Interviewer: Which surface does the nanobody cover on its target, the co-chaperone DjlA N-terminal domain-containing protein?

The target sequence is: MALWDRIKESAQAMQSQLEAKKNDLKSGAFRDASMAMCALVAAADGNIDPEERRKVAQLIATNEVLQNFPADDLRARFEANCDKLTADFDFGKVSILQEVAKAKKKPAEARAVIQIGIVIGGADGDFDKDEQAVVREACYTLGLPPHEFDL

The starting nanobody is: QVQLQESGGGLVQAGGSLRLSCTTSGFTFSSYLLSWFRQAPGEEREFVGAILGSFDATDYADSVKGRFTISRDNAKNTFYLQMNSLKTEDTAVYYCAAGTRYSKHYEKAEYQDYWGQGTQVTVSS

A model of the two together, with the target as the first chain:
Amino acid sequence: MALWDRIKESAQAMQSQLEAKKNDLKSGAFRDASMAMCALVAAADGNIDPEERRKVAQLIATNEVLQNFPADDLRARFEANCDKLTADFDFGKVSILQEVAKAKKKPAEARAVIQIGIVIGGADGDFDKDEQAVVREACYTLGLPPHEFDL
Amino acid sequence: QVQLQESGGGLVQAGGSLRLSCTTSGFTFSSYLLSWFRQAPGEEREFVGAILGSFDATDYADSVKGRFTISRDNAKNTFYLQMNSLKTEDTAVYYCAAGTRYSKHYEKAEYQDYWGQGTQVTVSS
Repeated sequence: MALWDRIKESAQAMQSQLEAKKNDLKSGAFRDASMAMCALVAAADGNIDPEERRKVAQLIATNEVLQNFPADDLRARFEANCDKLTADFDFGKVSILQEVAKAKKKPAEARAVIQIGIVIGGADGDFDKDEQAVVREACYTLGLPPHEFDL
Repeated sequence: QVQLQESGGGLVQAGGSLRLSCTTSGFTFSSYLLSWFRQAPGEEREFVGAILGSFDATDYADSVKGRFTISRDNAKNTFYLQMNSLKTEDTAVYYCAAGTRYSKHYEKAEYQDYWGQGTQVTVSS
């Protein structure tokens, strides 16, 4: 099998694992942590351009797990997180990692938050170093070893 | 903590063969894309080939396809570069590297997270 096909399968496997647990992923803690994770990935290089916002909007609209929640509510939460990161990246990042931490108590939710980060960052095979670094940081916030996710 | 160390470099005549080894520690071997790069004097590091640490999936630079083969031994946390039909143009310092398995940009040096120290390969005519 070609190397490129195996690389694409890595992110697809994370989405498949998320979908298998869809019915366990309905809490407000998971909702909040997931939108925080999306904002961190979108802002990984210190800026949030319109294309990163459109990627997250598309994920909210089409992702089976995120469809457990009203789409307008998710978009509002994502944008509020982005506003904090745009206003002051260093201070905002601390606040957004506290939102991620909401998923820490339930291991299945914590793992799913990381998997959402990998799905949004890696879906097209362009998961860059800055995006991976914020997902690794979320792993540490959630008490999860990054190697569990091939990070 | 994370370490990569190349071995097996040396002097060989054109048409000959060498096998390089890269011994790794401090990370989960199967989680990374494992690669070889090379650098001739005055040039940038050039992609040679890569293998995904959990599979037999490989890719090679066009200049080495059919002559070089990457393999792995998961039990030893080691991967190899078998170089056959060597040419003087293959003379370079060879580096092993480990990078993300999530990026299509695996042939770019800036997408590698960890590097070895390098081993010299010299091909004489």

Designer: It covers the target's N-terminal helix around L3, R6 and I7, the loop from D124 to D128, the helix carrying K129, Q132 and R136, and the tail around D150. Numbering is sequential along each chain and follows no antibody scheme. All structures and changes in binding here are computed, with no measurement to confirm them.

Interviewer: With the start as the incumbent, what does S to K at position 31 do?

Designer: It is predicted to be strongly deleterious. In CDR1, S31 rests against the target's D150 and hydrogen bonds to it. Lysine might seem a natural partner for aspartate, but it is probably too long here, though the variant has no reliable structure to show this.

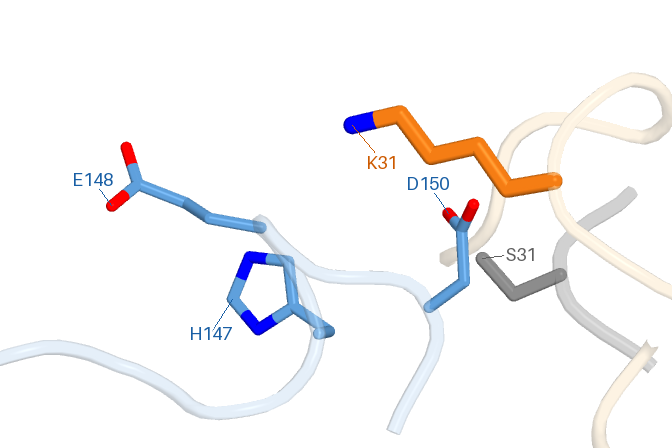
S to K at position 31, with the old side chain gray, the new one orange, and target residues H147, E148 and D150 blue. Throughout, dashed lines are the polar contacts of just the one model drawn; only those that persist from model to model count as bonds in the text.

Interviewer: And S to D at position 103?

Designer: The prediction is again strongly deleterious. This CDR3 serine only grazes the target's I7, G125 and F127. Aspartate would plausibly be poorly solvated beside those hydrophobic side chains and repelled by the acidic loop.

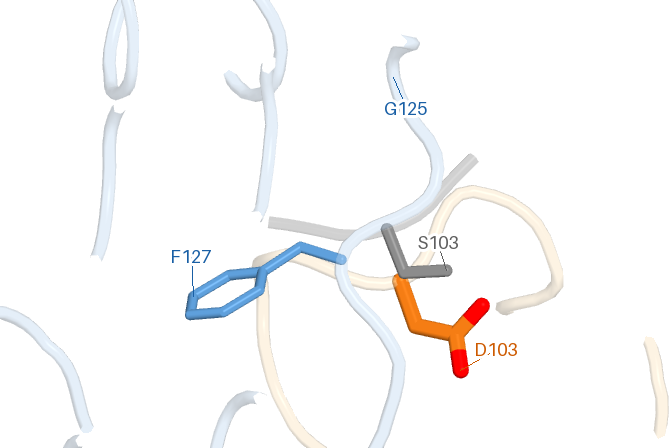
S to D at position 103, beside target residues G125 and F127.

Interviewer: What about A to L at position 57?

Designer: That mutation is predicted to be deleterious. A57, in CDR2, sits against L3 and R6 on the target's helix. Its methyl group may already fill the available space, leaving little room for leucine.

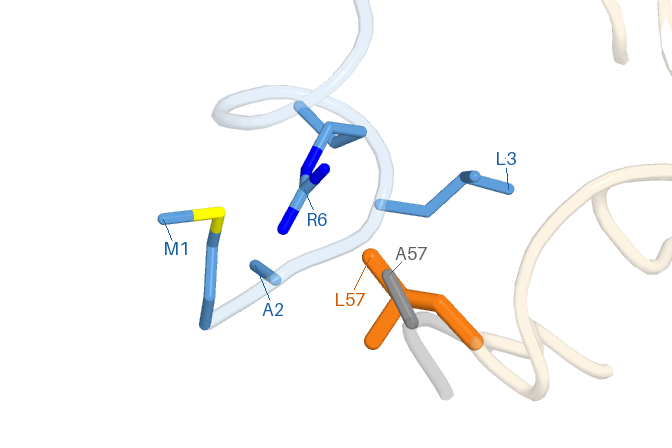
A to L at position 57, with target residues M1, A2, L3 and R6.

Interviewer: How does Y to T at position 32 fare with Y to W at position 111?

Designer: Together they are expected to be deleterious. The binder's Y32 brushes the target's L151, while Y111 in CDR3 lies against the target's D128. Tryptophan may be too bulky there, but the new contacts are uncertain and either mutation could be responsible.

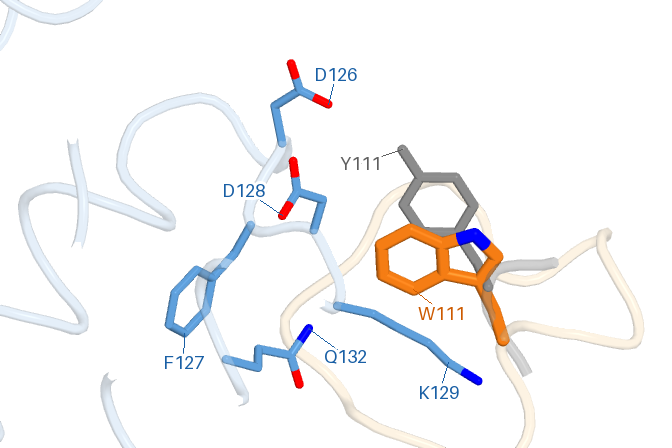
Y to W at position 111, with target residues D126 to K129 and Q132.

Interviewer: Suppose A to R at position 50 comes with R to H at position 101.

Designer: The computed effect is strongly deleterious. In the incumbent, R101 forms a salt bridge with the target's D150 and a hydrogen bond to its S10. Histidine, shorter and mostly uncharged, is unlikely to keep both. Meanwhile, A50 in CDR2 skims the target's hydrophobic L3, where a large charged arginine could also do harm.

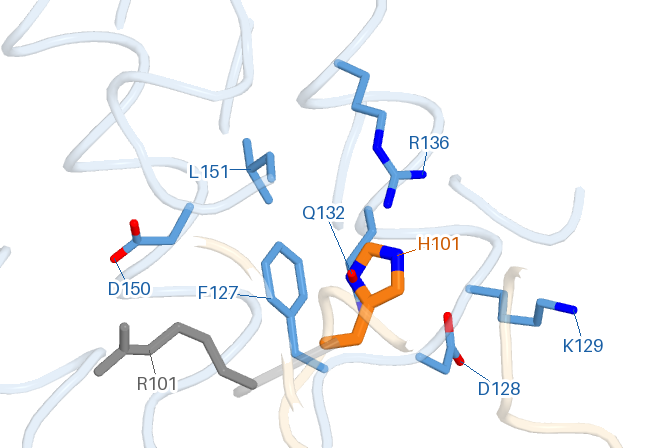
R to H at position 101, laid onto the incumbent's pose, with target residues including Q132, R136 and D150.

Interviewer: What happens with Y to L at position 102?

Designer: This variant is predicted to be strongly deleterious. The binder's Y102 nestles among target residues S10, I118, F127, D150 and L151, and hydrogen bonds to the backbone of F149. Leucine remains hydrophobic, but presumably cannot replace the ring's reach or the hydroxyl's bond.

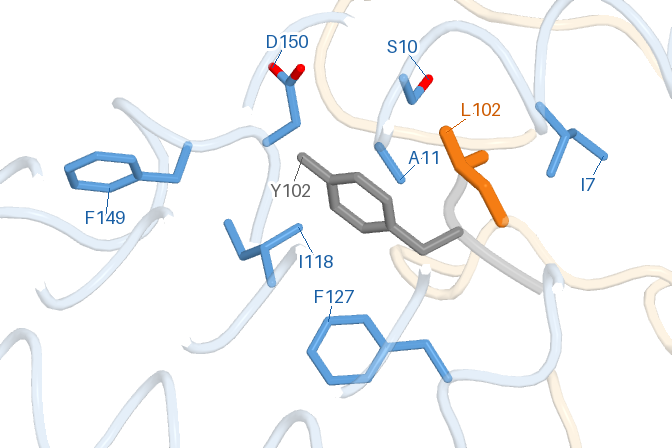
Y to L at position 102, laid onto the incumbent's pose, with target residues including I118, F127 and F149.

Interviewer: And S to V at position 103?

Designer: Deleterious in the prediction, though less so than aspartate. Serine's light contacts with the target's I7 and F127 might suggest room for a hydrophobic group. However, the target's G125 backbone is also close, and valine's side chain cannot hydrogen bond, which may explain the loss.

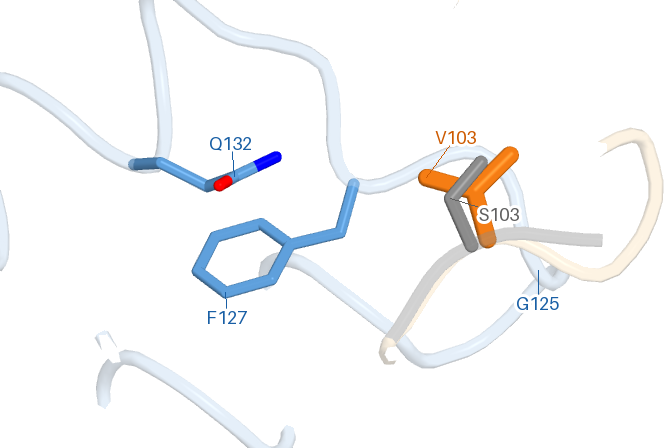
S to V at position 103, with target residues G125, F127 and Q132.

Interviewer: What of D to Y at position 59 plus K to W at position 104?

Designer: The pair is computed to be strongly deleterious. The binder's D59 touches the target's L3. K104, in CDR3, lies along target residues W4, G125 and D126, with a backbone-to-backbone hydrogen bond to G125. The large rings may crowd these sites, and a positive charge beside the acidic loop disappears, but the effects cannot be separated.

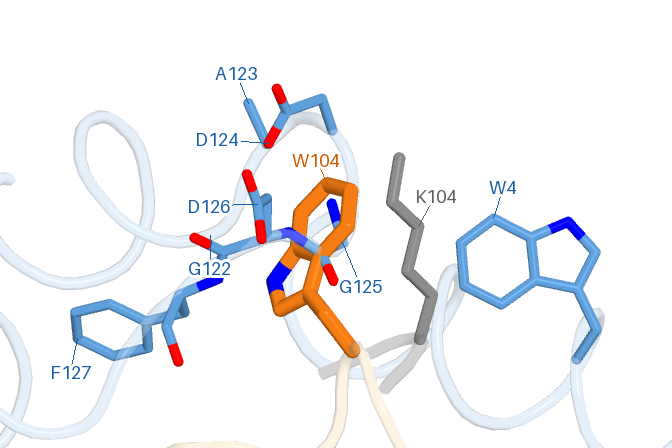
K to W at position 104, laid onto the incumbent's pose, with target residues W4 and G122 to F127.

Interviewer: How about L to F at position 33 with T to V at position 100?

Designer: That combination is predicted to be strongly deleterious. L33 in CDR1 meets the target's L3 and I7, where phenylalanine may be too large. T100 in CDR3 hydrogen bonds to the target's Q132, and valine keeps similar bulk without the polarity. With no dependable model of the variant, the cause stays open.

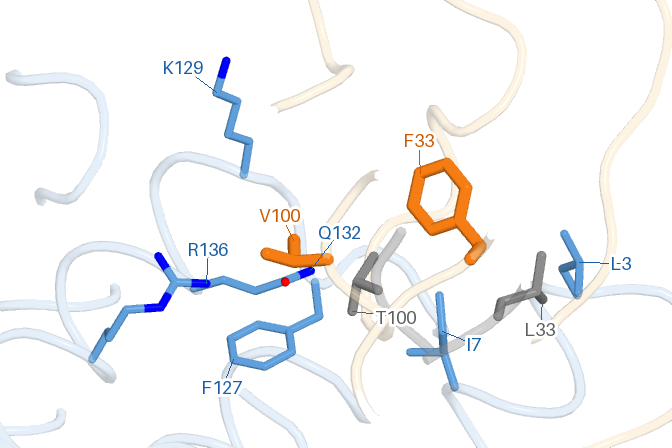
T to V at position 100 and L to F at position 33, with target residues including L3, I7 and Q132.

Interviewer: And S to G at position 31 with A to Y at position 50?

Designer: A strongly deleterious result is predicted. Glycine removes the side chain that bonds to the target's D150, while tyrosine adds a large ring near the target's L3. Both enlargements at binder position 50 accompany losses, which suggests crowding, but neither appears alone.

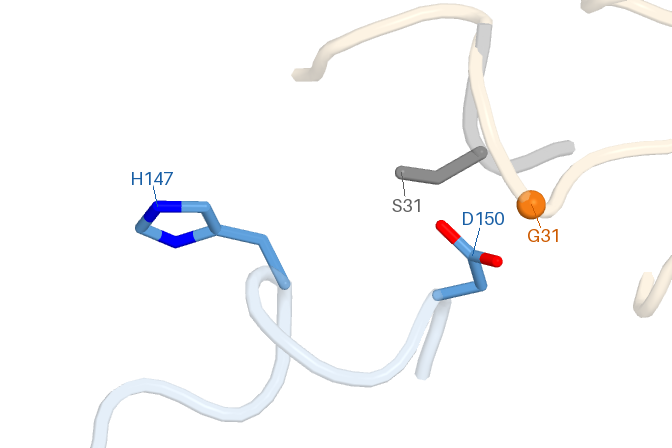
S to G at position 31, laid onto the incumbent's pose, with target residues H147 and D150.

Interviewer: What does F to D at position 55 do alongside S to T at position 103?

Designer: It is predicted to be beneficial, and both mutations pass into a new incumbent. In CDR2, F55 leans on the target's R6, whereas D55 forms a salt bridge with it. T103 turns serine's glancing contact into a hydrogen bond to the target's G125 backbone. Threonine is shaped like valine but has a hydroxyl, and lacks aspartate's charge, so a small, neutral hydrogen bond donor seems to suit this spot. Either mutation, or both, could supply the gain.

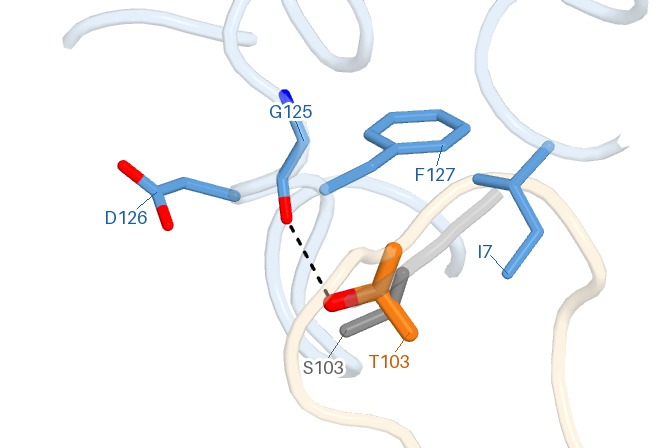
S to T at position 103, with target residues I7, G125, D126 and F127.

Interviewer: On that incumbent, what about T to S at position 100 with Y to I at position 102?

Designer: The expected effect is strongly deleterious. Serine retains a hydroxyl that could reach the target's Q132. Isoleucine, however, removes the ring from a target pocket that now includes A11, along with the bond to the F149 backbone. Given the leucine result, I suspect position 102.

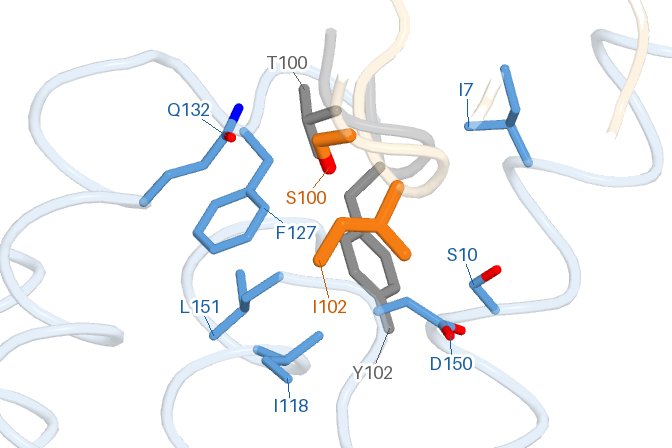
Y to I at position 102 and T to S at position 100, with target residues including I118, F127 and Q132.

Interviewer: And Y to A at position 32 with Y to F at position 102?

Designer: This too is predicted to be strongly deleterious. Phenylalanine keeps the ring but lacks the hydroxyl for the target's F149 backbone. The binder's Y32 makes only faint contact with the target's R136 and L151, so that missing hydroxyl is a plausible cause, although alanine could also unsettle CDR1.

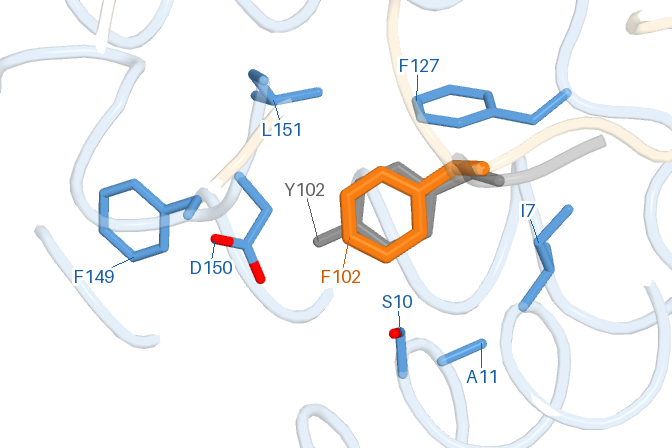
Y to F at position 102, with target residues including S10, F127 and F149.

Interviewer: What comes of Y to R at position 32 with Y to Q at position 111?

Designer: The prediction is beneficial, so this variant becomes the incumbent. Q111 keeps tyrosine's contact with the target's D128 and adds a hydrogen bond to the K129 backbone. R32 sits near the target's R136, a pairing of like charges that does not explain a gain. Elsewhere, the binder's K104 gains a salt bridge to the target's D126, and its T100 and Y102 settle against the target's K129 and Q132, respectively. In exchange, its S31 loses the hydrogen bond to D150 and its H105 stops packing against D126. Neither mutation can be credited alone.

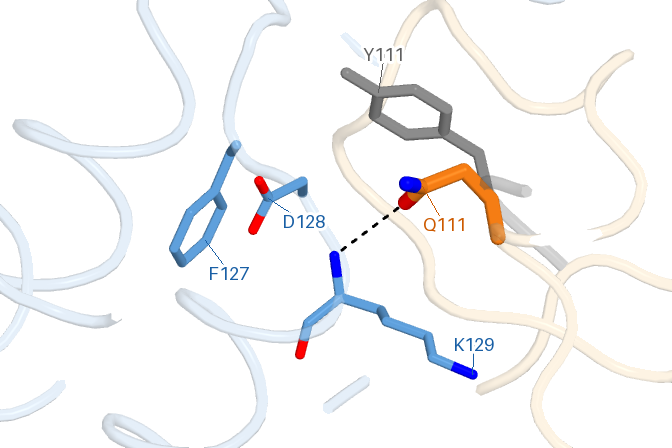
Y to Q at position 111, with target residues F127, D128 and K129.

Interviewer: And T to G at position 100?

Designer: That mutation is predicted to be beneficial and is carried forward. Threonine's packing against the target's K129 and Q132 goes, as does its hydrogen bond to Q132, leaving glycine just within reach of Q132 and R136. But the backbone of the binder's Y102 now bonds to Q132. Removing the side chain may let CDR3 settle differently, in a way valine or serine might not allow.

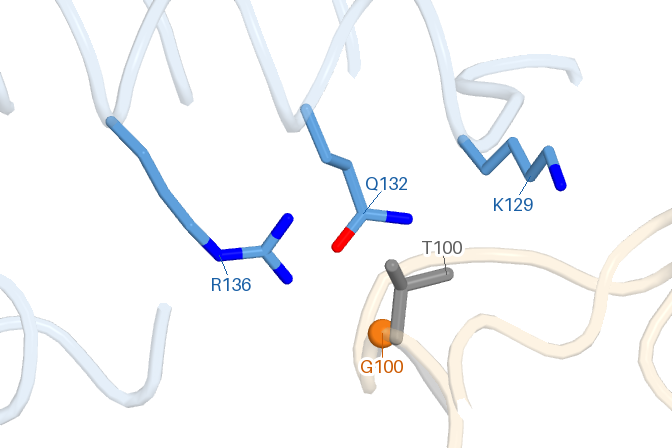
T to G at position 100, with target residues K129, Q132 and R136.

Interviewer: Which design is best overall?

Designer: This incumbent, whose mutations together are predicted to be strongly beneficial relative to the start. It carries Y to R at position 32, F to D at position 55, T to G at position 100, S to T at position 103 and Y to Q at position 111.

Its sequence is: QVQLQESGGGLVQAGGSLRLSCTTSGFTFSSRLLSWFRQAPGEEREFVGAILGSDDATDYADSVKGRFTISRDNAKNTFYLQMNSLKTEDTAVYYCAAGGRYTKHYEKAEQQDYWGQGTQVTVSS

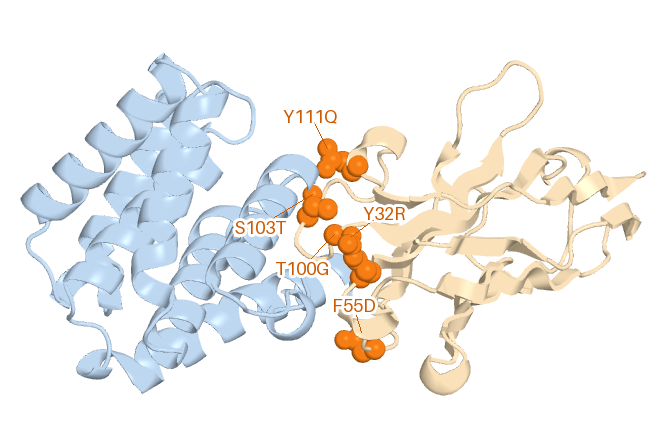
The whole final complex, with the target pale blue, the binder pale orange and side chains that differ from the start as orange spheres.

Interviewer: What does this target want from a binder?

Designer: The predictions favor a CDR3 anchored by tyrosine at 102, with its ring against the target's I118 and F127 and its hydroxyl at the F149 backbone. They favor keeping the flanking positive charges, R101 and K104, which pair with the target's D150 and D126, and placing glycine at 100.

Against the target's N-terminal helix, the best model keeps the binder's L33, L52, Y106 and small A57, and offers aspartate at 55 to the target's R6. Neutral polar side chains at binder positions 103 and 111 reach the target's backbone, though support for these and for D55 comes from paired mutations.

The predictions argue against replacing the binder's Y102, and against lysine at 31, leucine at 57, or aspartate or valine at 103. With less certainty, they also discourage extra bulk at 33, 50, 59, 104 and 111.